# Mutations in an antibody Fv directed at a T9SS type A sorting domain-containing protein

The target is a T9SS type A sorting domain-containing protein from a candidate division TA06 bacterium.

Target sequence: MGQNAPNPFKQLTTINYQLPQAGQVSLKIYNIAGQAVRTLVDEDKKVGSYEVVWDGKDESGQAVATGVYLYQIKAGKQGDIKKMIMLK

Starting Fv, numbered sequentially along the heavy (H:) and light (L:) chains: VH: QVQLQQSGAELVRPGTSVKISCKASGYPLGRLLIGWVKQRPGHGLEWIGDIMALLGYINYNEKFKGKATLTADTSSSTAYMQLSSLTSEDSAVYFCATDYGGTTYWGQGTTLTVSS VL: DIQMTQSSSSFSVSLGDRTTITCKASEDVYNLLAWFQQKPGNAPRLLISGGNKLGTGVPSRFSGSGSGKDYTLSITSLQTEDVATYYCQQVASDTVTFGGGTKLEIK

Structure prediction before any mutation:
């Protein structure tokens, strides 16, 4: 999973990931209190390269606070996690 | 309210390793982003790295890769920092810290003295 | 890494005076900047987060301002308990960095 771009971001950011085996993918955004604020991917996917966009909004559609967020992908036994920076 | 309680002062010889603990209360340790900071006498603050155990997130300052190893034990609510191959340059006060609830909570600090 | 420079290592000021401490970043930190106070033998204490947000329980004589690369901590009506070292911190990049600190002393 690549670093989100742009980072820092104000409006939209793009996360790229590659899935070398078909299976369930989960991609979630967490705040620094370890709370999930948004799920971007939670579905079965085929082998391939993917691009997903986060608009800086939580599950209720509200803009998240400016600051540090973590995004984690899980795909079978594989996972990755990175830090991103949301601006107003 | 979060509290961070660190292990006591250490006096160790060069070339050895030490493990400093940081016990969290008031919020699950694994959900906290626990950072570690070095302060040498008369020097400023240096960030070593941080860990959020719930997500398996660990990030190191490049300067401290190979020197510091961050771990956590959620069952004991304790984060750890191991410092290896100790030299006199590692003599410092070490803090754990976390941002929670709009403020920053700090451990009380652990003094490490590396002496031959 | 984003370098944080506090131009003065120490100040001497009179009680009741206003003083400012500056912090310059090598890159834009987007107000993802905090100010900490540290007294000898103690852990640091948060004063200001987000460039200008007063920390819980911090006296209102402390304030933060700035944008981009240039940030300022202001202390009005200086008190004896304000004798300390003050650090800025940025969290705008993967590597967190602190300024070198500014020691505040009473004349």
């Amino acid at each position: 999973m690549g670093q989100n771009a742009p980072n820092p971001f104000k409006q939209l950011t793009t996360i790229n990931y590659q899935l070398p085996q078909a299976g369930q993918v989960s991609l979630k955004i967490y705040n620094i209190a370890g709370q999930a604020v948004r799920t971007l991917v939670d579905e079965d996917k085929k082998v391939g390269s993917y691009e997903v966009v986060w608009d800086g909004k939580d599950e209720s559609g509200q803009a998240v606070a400016t600051g540090v967020y973590l995004y984690q992908i899980k795909a079978g036994k594989q996972g990755d996690i990175k830090k991103m920076i949301m601006l107003k | 309210q979060v509290q961070l309680q660190q292990s006591g002062a250490e006096l160790v010889r060069p070339g050895t390793s030490v493990k400093i603990s940081c016990k969290a209360s008031g919020y699950p340790l694994g959900r906290l982003l626990i950072g570690w900071v070095k302060q040498r006498p008369g020097h400023g603050l240096e960030w070593i790295g941080d860990i959020m155990a719930l997500l398996g997130y660990i990030n190191y300052n490049e300067k401290f890769k190979g020197k510091a190893t961050l771990t956590a034990d959620t069952s004991s609510s304790t984060a750890y920092m191991q410092l290896s191959s100790l030299t006199s340059e590692d003599s410092a006060v070490y803090f754990c810290a976390t941002d929670y609830g709009g403020t920053t909570y700090w451990g009380q600090g652990t003094t490490l003295t590396v002496s031959s | 890494d984003i370098q944080m420079t506090q131009s003065s290592s120490s100040f001497s000021v009179s009680l009741g005076d206003r003083t400012t401490i500056t912090c310059k970043a090598s890159e834009d930190v987007y107000n993802l900047l905090a100010w900490f106070q540290q007294k000898p033998g103690n852990a640091p204490r948060l004063l200001i987060s987000g460039g200008n947000k007063l920390g819980t329980g911090v006296p209102s004589r402390f304030s933060g301002s700035g944008s981009g690369k240039d940030y300022t901590l202001s202390i009005t009506s200086l008190q004896t308990e304000d004798v300390a070292t003050y650090y800025c911190q940025q969290v705008a990049s993967d590597t967190v960095t602190f300024g070198g600190g500014t020691k505040l002393e009473i004349k």

All structures and binding changes are computational predictions, and none has been confirmed by measurement.

## Round 1: H:Leu55Ile and L:Ala92Thr

Checked in silico, H:Leu55Ile with L:Ala92Thr looks like an upgrade and becomes the baseline. In CDR-H2, isoleucine keeps leucine's contacts with target Tyr30, Leu70 and Ile81 and its backbone hydrogen bond to target Gln72, and now also rests against Gln72. In CDR-L3, L:Thr92 only grazes target Ile85, while L:Ala92 also grazed Pro8. L:Leu32 gains contact with target Ile85, and L:Asp94 loses its backbone hydrogen bond to target Lys83. The branched isoleucine may fit this largely hydrophobic surface better, but neither mutation is tested alone.

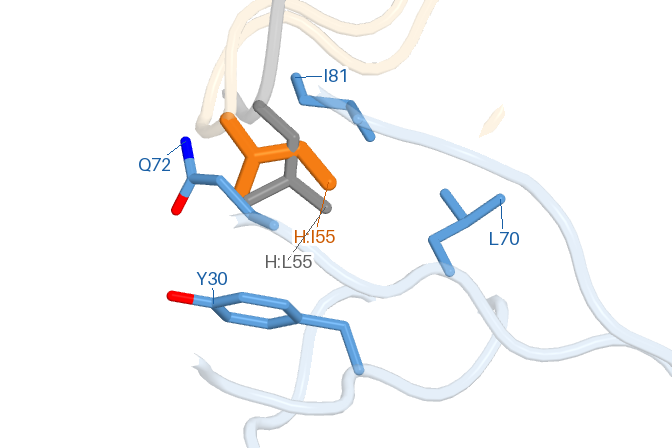
H:Leu55Ile beside target Tyr30, Leu70, Gln72 and Ile81, with the old side chain gray, the new one orange and target residues blue. Each close-up shows one of several predicted models, with close polar atoms joined by dashes; a bond that most other predictions lack is treated as absent in the text.

## Round 2: H:Leu33Gly

Carrying H:Leu33Gly, the binder is predicted to interact far more weakly than the baseline, and it cannot be placed reliably on the target. This CDR-H1 leucine only brushes target Ile32, so direct contact does not explain the loss. It may instead support the surrounding loops, which glycine could not do.

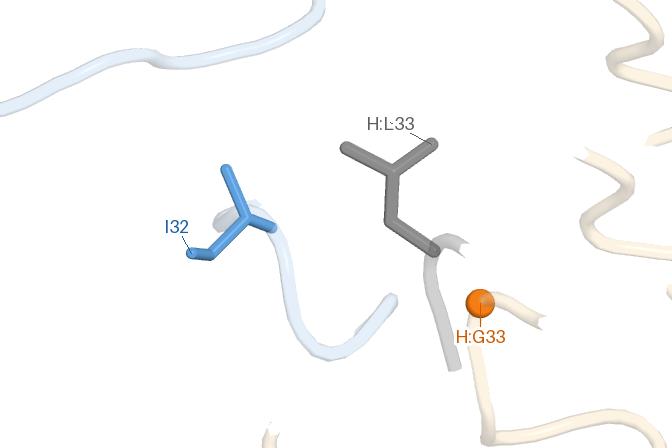
H:Leu33Gly near target Ile32.

## Round 3: L:Ser93Gly

With L:Ser93Gly, predicted binding improves, and the mutation joins the baseline. Both residues hydrogen-bond to target Lys83 through their backbone, so the contacts do not account for the gain. Glycine may let CDR-L3 adopt the required shape with less strain.

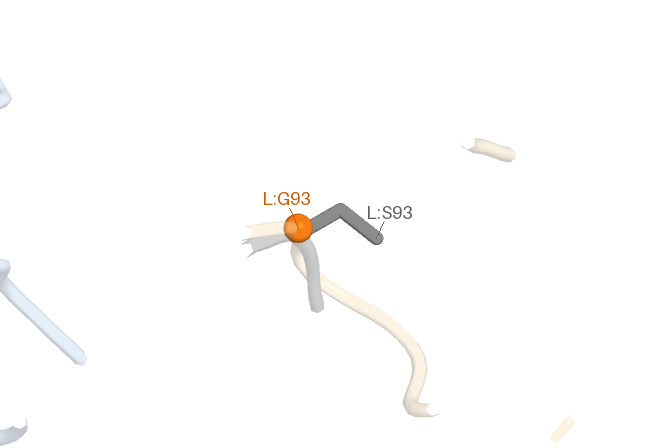
Close-up of L:Ser93Gly, with no target residue near enough to be drawn.

## Round 4: H:Ile55Ser and L:Tyr30Ala

Applied to the baseline, H:Ile55Ser with L:Tyr30Ala strongly disfavors predicted binding, and no dependable pose emerges. H:Ile55 lies against target Tyr30, Leu70, Gln72 and Ile81, while L:Tyr30 in CDR-L1 covers target Pro8 and Leu87. Small side chains would probably leave both patches exposed, though their shares of the loss are unknown.

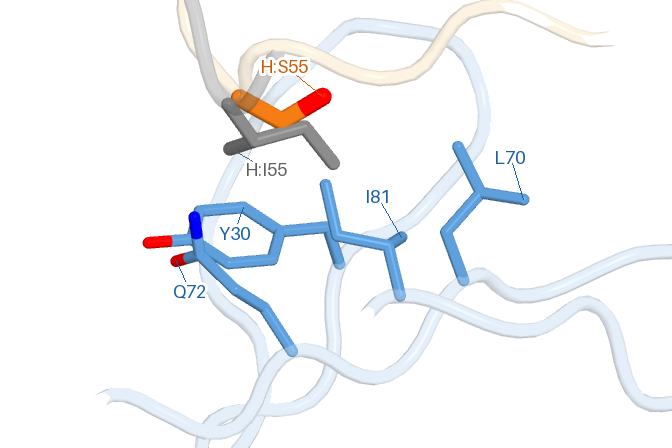
H:Ile55Ser laid onto the earlier design's pose, with target Tyr30, Leu70, Gln72 and Ile81.

## Round 5: H:Asp99Glu and H:Tyr100Phe

Within CDR-H3, H:Asp99Glu and H:Tyr100Phe together increase the expected affinity, and both enter the baseline. Glutamate, longer by one methylene, settles against target Ile32, which aspartate only skims. Phenylalanine keeps tyrosine's contact with target Ala33, suggesting that the hydroxyl is dispensable here. Either mutation could supply the gain.

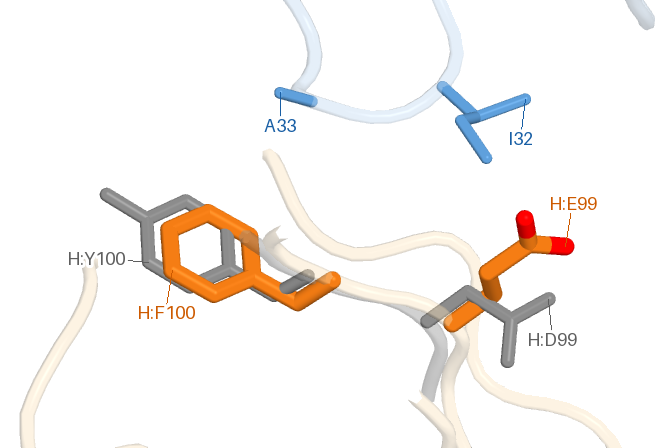
H:Asp99Glu and H:Tyr100Phe with target Ile32 and Ala33.

## Round 6: H:Gly56Lys and H:Glu99Met

Checked in silico, H:Gly56Lys with H:Glu99Met looks like a downgrade and is dropped. Lysine in CDR-H2 has the same marginal contact with target Ile81 as glycine, and methionine meets target Ile32 as glutamate does. These contacts leave the decline unexplained. The loop may need glycine's flexibility, or the lost carboxylate may matter.

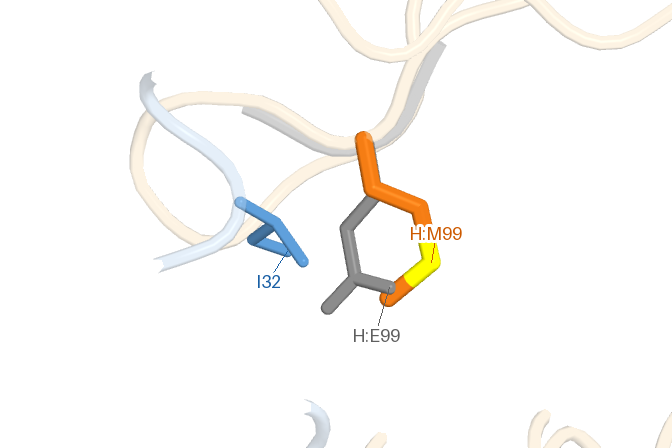
H:Glu99Met beside target Ile32.

## Round 7: H:Tyr27Ala and L:Tyr30Gln

Carrying H:Tyr27Ala and L:Tyr30Gln, the binder forms a much weaker modelled interaction than the baseline, and its position becomes uncertain. H:Tyr27 in CDR-H1 rests on target Ala33 and hydrogen-bonds to its backbone, a bond that alanine's side chain cannot make. Glutamine offers target Pro8 and Leu87 a polar amide in place of a flat ring. Either loss could be responsible.

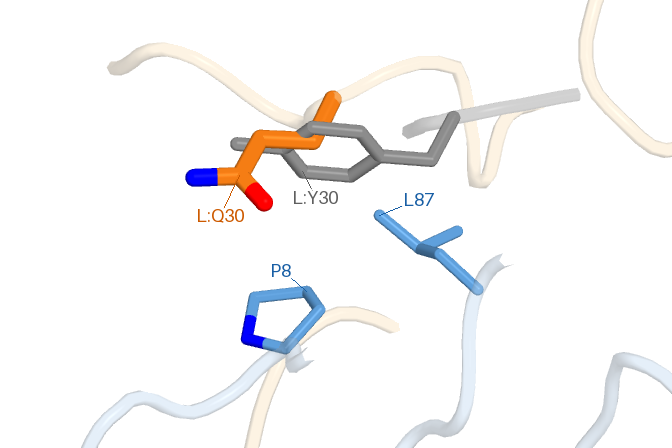
L:Tyr30Gln with target Pro8 and Leu87.

## Round 8: H:Tyr57Thr and L:Asp94Gly

With H:Tyr57Thr and L:Asp94Gly, predicted binding suffers badly, and the modelled placement is unreliable. H:Tyr57 in CDR-H2 spans target Leu70 and Ile81, which threonine is probably too short to do. L:Asp94 has only slight contact with target Lys83, but a second consecutive glycine could loosen CDR-L3. The two effects are not separated.

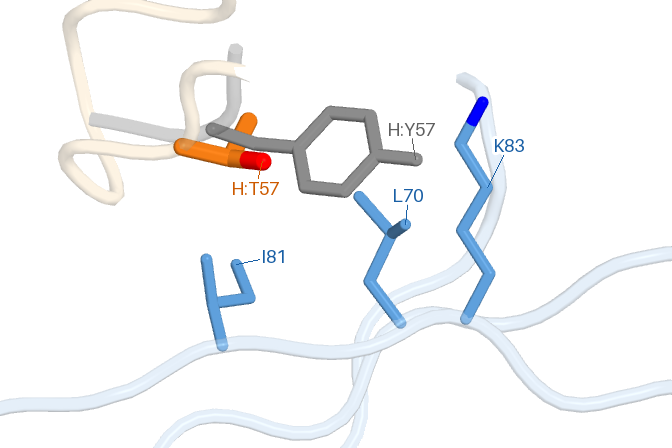
H:Tyr57Thr with target Leu70, Ile81 and Lys83.

## Round 9: H:Tyr27Leu

Applied to the baseline, H:Tyr27Leu is computed to disfavor binding strongly. Leucine makes no stable target contact, giving up both the hydrogen bond and the packing at target Ala33. H:Arg31 also loses a hydrogen bond to the backbone of target Gly34, and H:Phe100 loses contact with target Ala33. This single mutation suggests that the tyrosine seats several binder residues against the target loop.

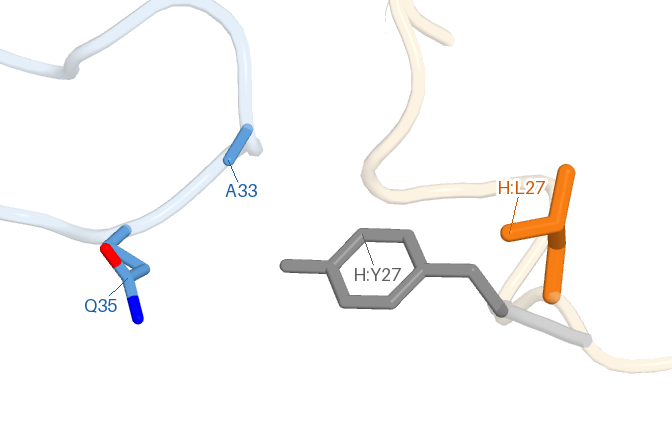
H:Tyr27Leu with target Ala33 and Gln35.

## Round 10: L:Leu32Pro and L:Thr92Ser

Within the binder, L:Leu32Pro and L:Thr92Ser sharply decrease the predicted affinity. Proline in CDR-L1 retains leucine's contact with target Ile85. Serine grazes only Ile85, whereas threonine in the baseline also grazes target Pro8 and Lys83.

Target Lys83 gains a salt bridge with H:Asp50 and contact with H:Tyr57. However, H:Ile55, H:Phe100 and L:Val91 lose their packing against target Gln72, Ala33 and Val68, respectively. Such scattered changes suggest that the Fv shifts, perhaps because proline distorts its loop.

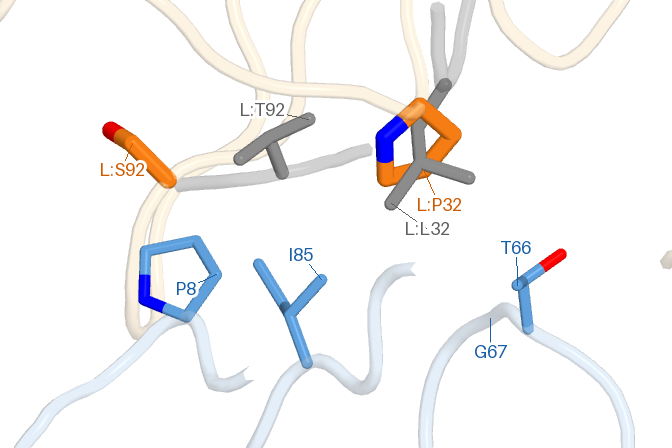
L:Leu32Pro and L:Thr92Ser with target Pro8, Thr66, Gly67 and Ile85.

## Round 11: L:Tyr30Ala and L:Thr92Leu

Checked in silico, L:Tyr30Ala with L:Thr92Leu looks like a large downgrade. Alanine keeps contact with target Leu87 but loses Pro8. L:Leu92 now lies against target Pro8, and L:Leu32 reaches target Leu87, but L:Val91 comes away from target Val68. The aliphatic contacts apparently do not replace the ring, although the larger residue at L:92 may itself be disruptive.

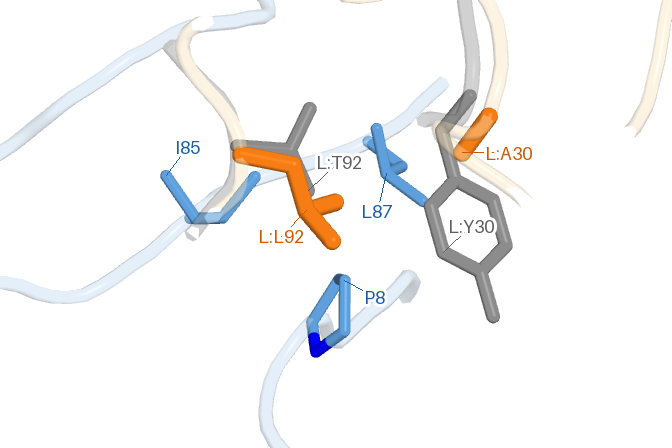
L:Tyr30Ala and L:Thr92Leu with target Pro8, Ile85 and Leu87.

## Round 12: H:Phe100Trp and L:Val91Gln

Carrying H:Phe100Trp and L:Val91Gln, the binder is expected to interact more weakly than the baseline. Tryptophan loses phenylalanine's hold on target Ala33, possibly because it is too bulky. L:Val91 in CDR-L3 sits against target Val68 and makes a backbone hydrogen bond to target Lys83, whereas the polar glutamine only brushes these two and Ile85. L:Asp94 regains its backbone hydrogen bond to target Lys83, which appears insufficient to compensate.

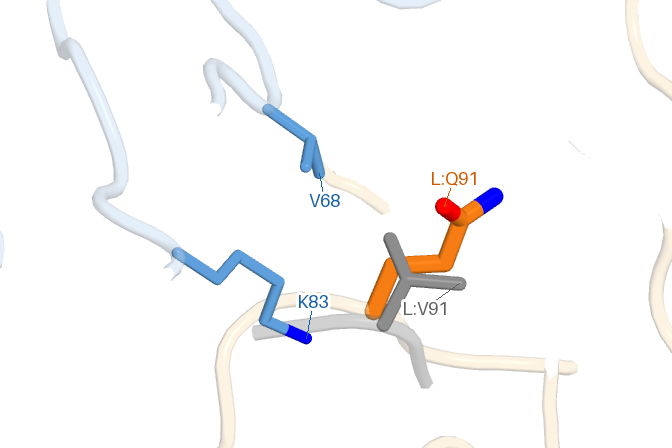
L:Val91Gln with target Val68 and Lys83.

## Round 13: H:Tyr27Phe and L:Val91Phe

With H:Tyr27Phe and L:Val91Phe, modelled binding suffers severely. Lacking the hydroxyl, H:Phe27 loses the hydrogen bond to target Ala33 and only skims that residue. H:Arg31 loses packing and a hydrogen bond at target Gly34, and H:Phe100 leaves target Ala33, much as in round 9. L:Phe91 merely grazes target Val68 and Ile85 and lacks valine's bond to target Lys83. Both sites deteriorate, so the hydroxyl's importance remains an inference.

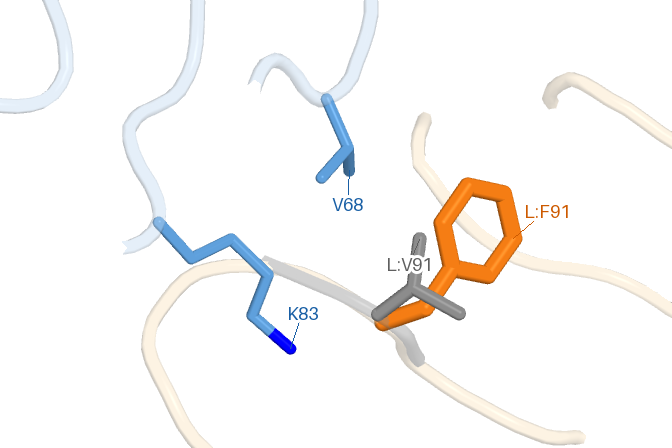
L:Val91Phe with target Val68 and Lys83.

## Round 14: H:Leu33Gly and L:Gly93Arg

Applied to the baseline, H:Leu33Gly with L:Gly93Arg heavily disfavors predicted binding and yields no trustworthy pose. Arginine would add bulk and positive charge where the glycine backbone bonds to target Lys83. However, removing the leucine near target Ile32 has a similar effect alone in round 2, so the arginine cannot be judged.

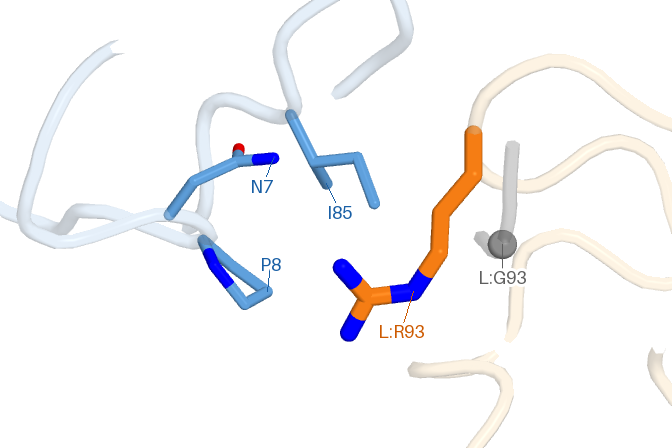
L:Gly93Arg with target Asn7, Pro8 and Ile85.

## Round 15: H:Arg31Lys

Within CDR-H1, H:Arg31Lys leaves the predicted affinity about the same, and the baseline retains arginine. Lysine preserves the packing and the backbone-to-backbone hydrogen bond with target Gly34, losing only arginine's additional bond to that backbone. The extra bond therefore seems to contribute little.

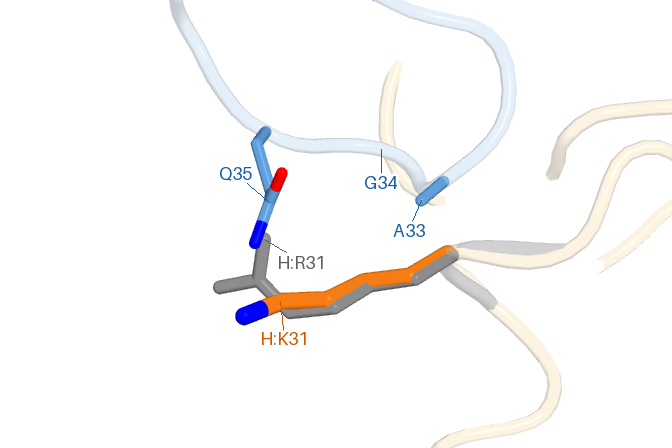
H:Arg31Lys with target Ala33, Gly34 and Gln35.

## Resulting design and target preferences

The best design is the round 5 baseline, carrying H:Leu55Ile, H:Asp99Glu, H:Tyr100Phe, L:Ala92Thr and L:Ser93Gly. It is predicted to bind far better than the starting Fv, with a confidently modelled interface.

Best design: VH: QVQLQQSGAELVRPGTSVKISCKASGYPLGRLLIGWVKQRPGHGLEWIGDIMALIGYINYNEKFKGKATLTADTSSSTAYMQLSSLTSEDSAVYFCATEFGGTTYWGQGTTLTVSS VL: DIQMTQSSSSFSVSLGDRTTITCKASEDVYNLLAWFQQKPGNAPRLLISGGNKLGTGVPSRFSGSGSGKDYTLSITSLQTEDVATYYCQQVTGDTVTFGGGTKLEIK

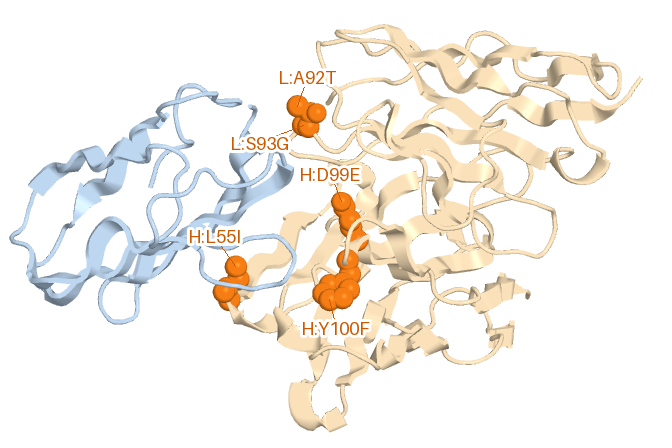
The final complex, with the target pale blue, the binder pale orange and side chains that differ from the start as orange spheres.

At the target's Ile32–Gly34 loop, the predictions favor tyrosine at H:27, offering both a ring and a hydrogen-bond donor, and either arginine or lysine at H:31. H:Glu99 and H:Phe100 are favored as a pair. The unvaried H:Met52 links this loop to target Leu70.

On the target strands bearing Tyr30, Leu70 and Ile81, the predictions favor a branched hydrophobic residue at H:55 and an aromatic one at H:57. In the light chain, they favor tyrosine at L:30 over target Pro8 and Leu87, leucine at L:32 against target Ile85, and compact valine at L:91 against target Val68. Target Lys83 is held by the CDR-L3 backbone, with glycine preferred to serine at L:93.

The clearest changes to avoid, each tested alone, are glycine at H:33 and leucine at H:27. Paired mutations also argue, less directly, against shrinking H:55, H:57 or L:30, enlarging L:91 or H:100, and placing proline at L:32.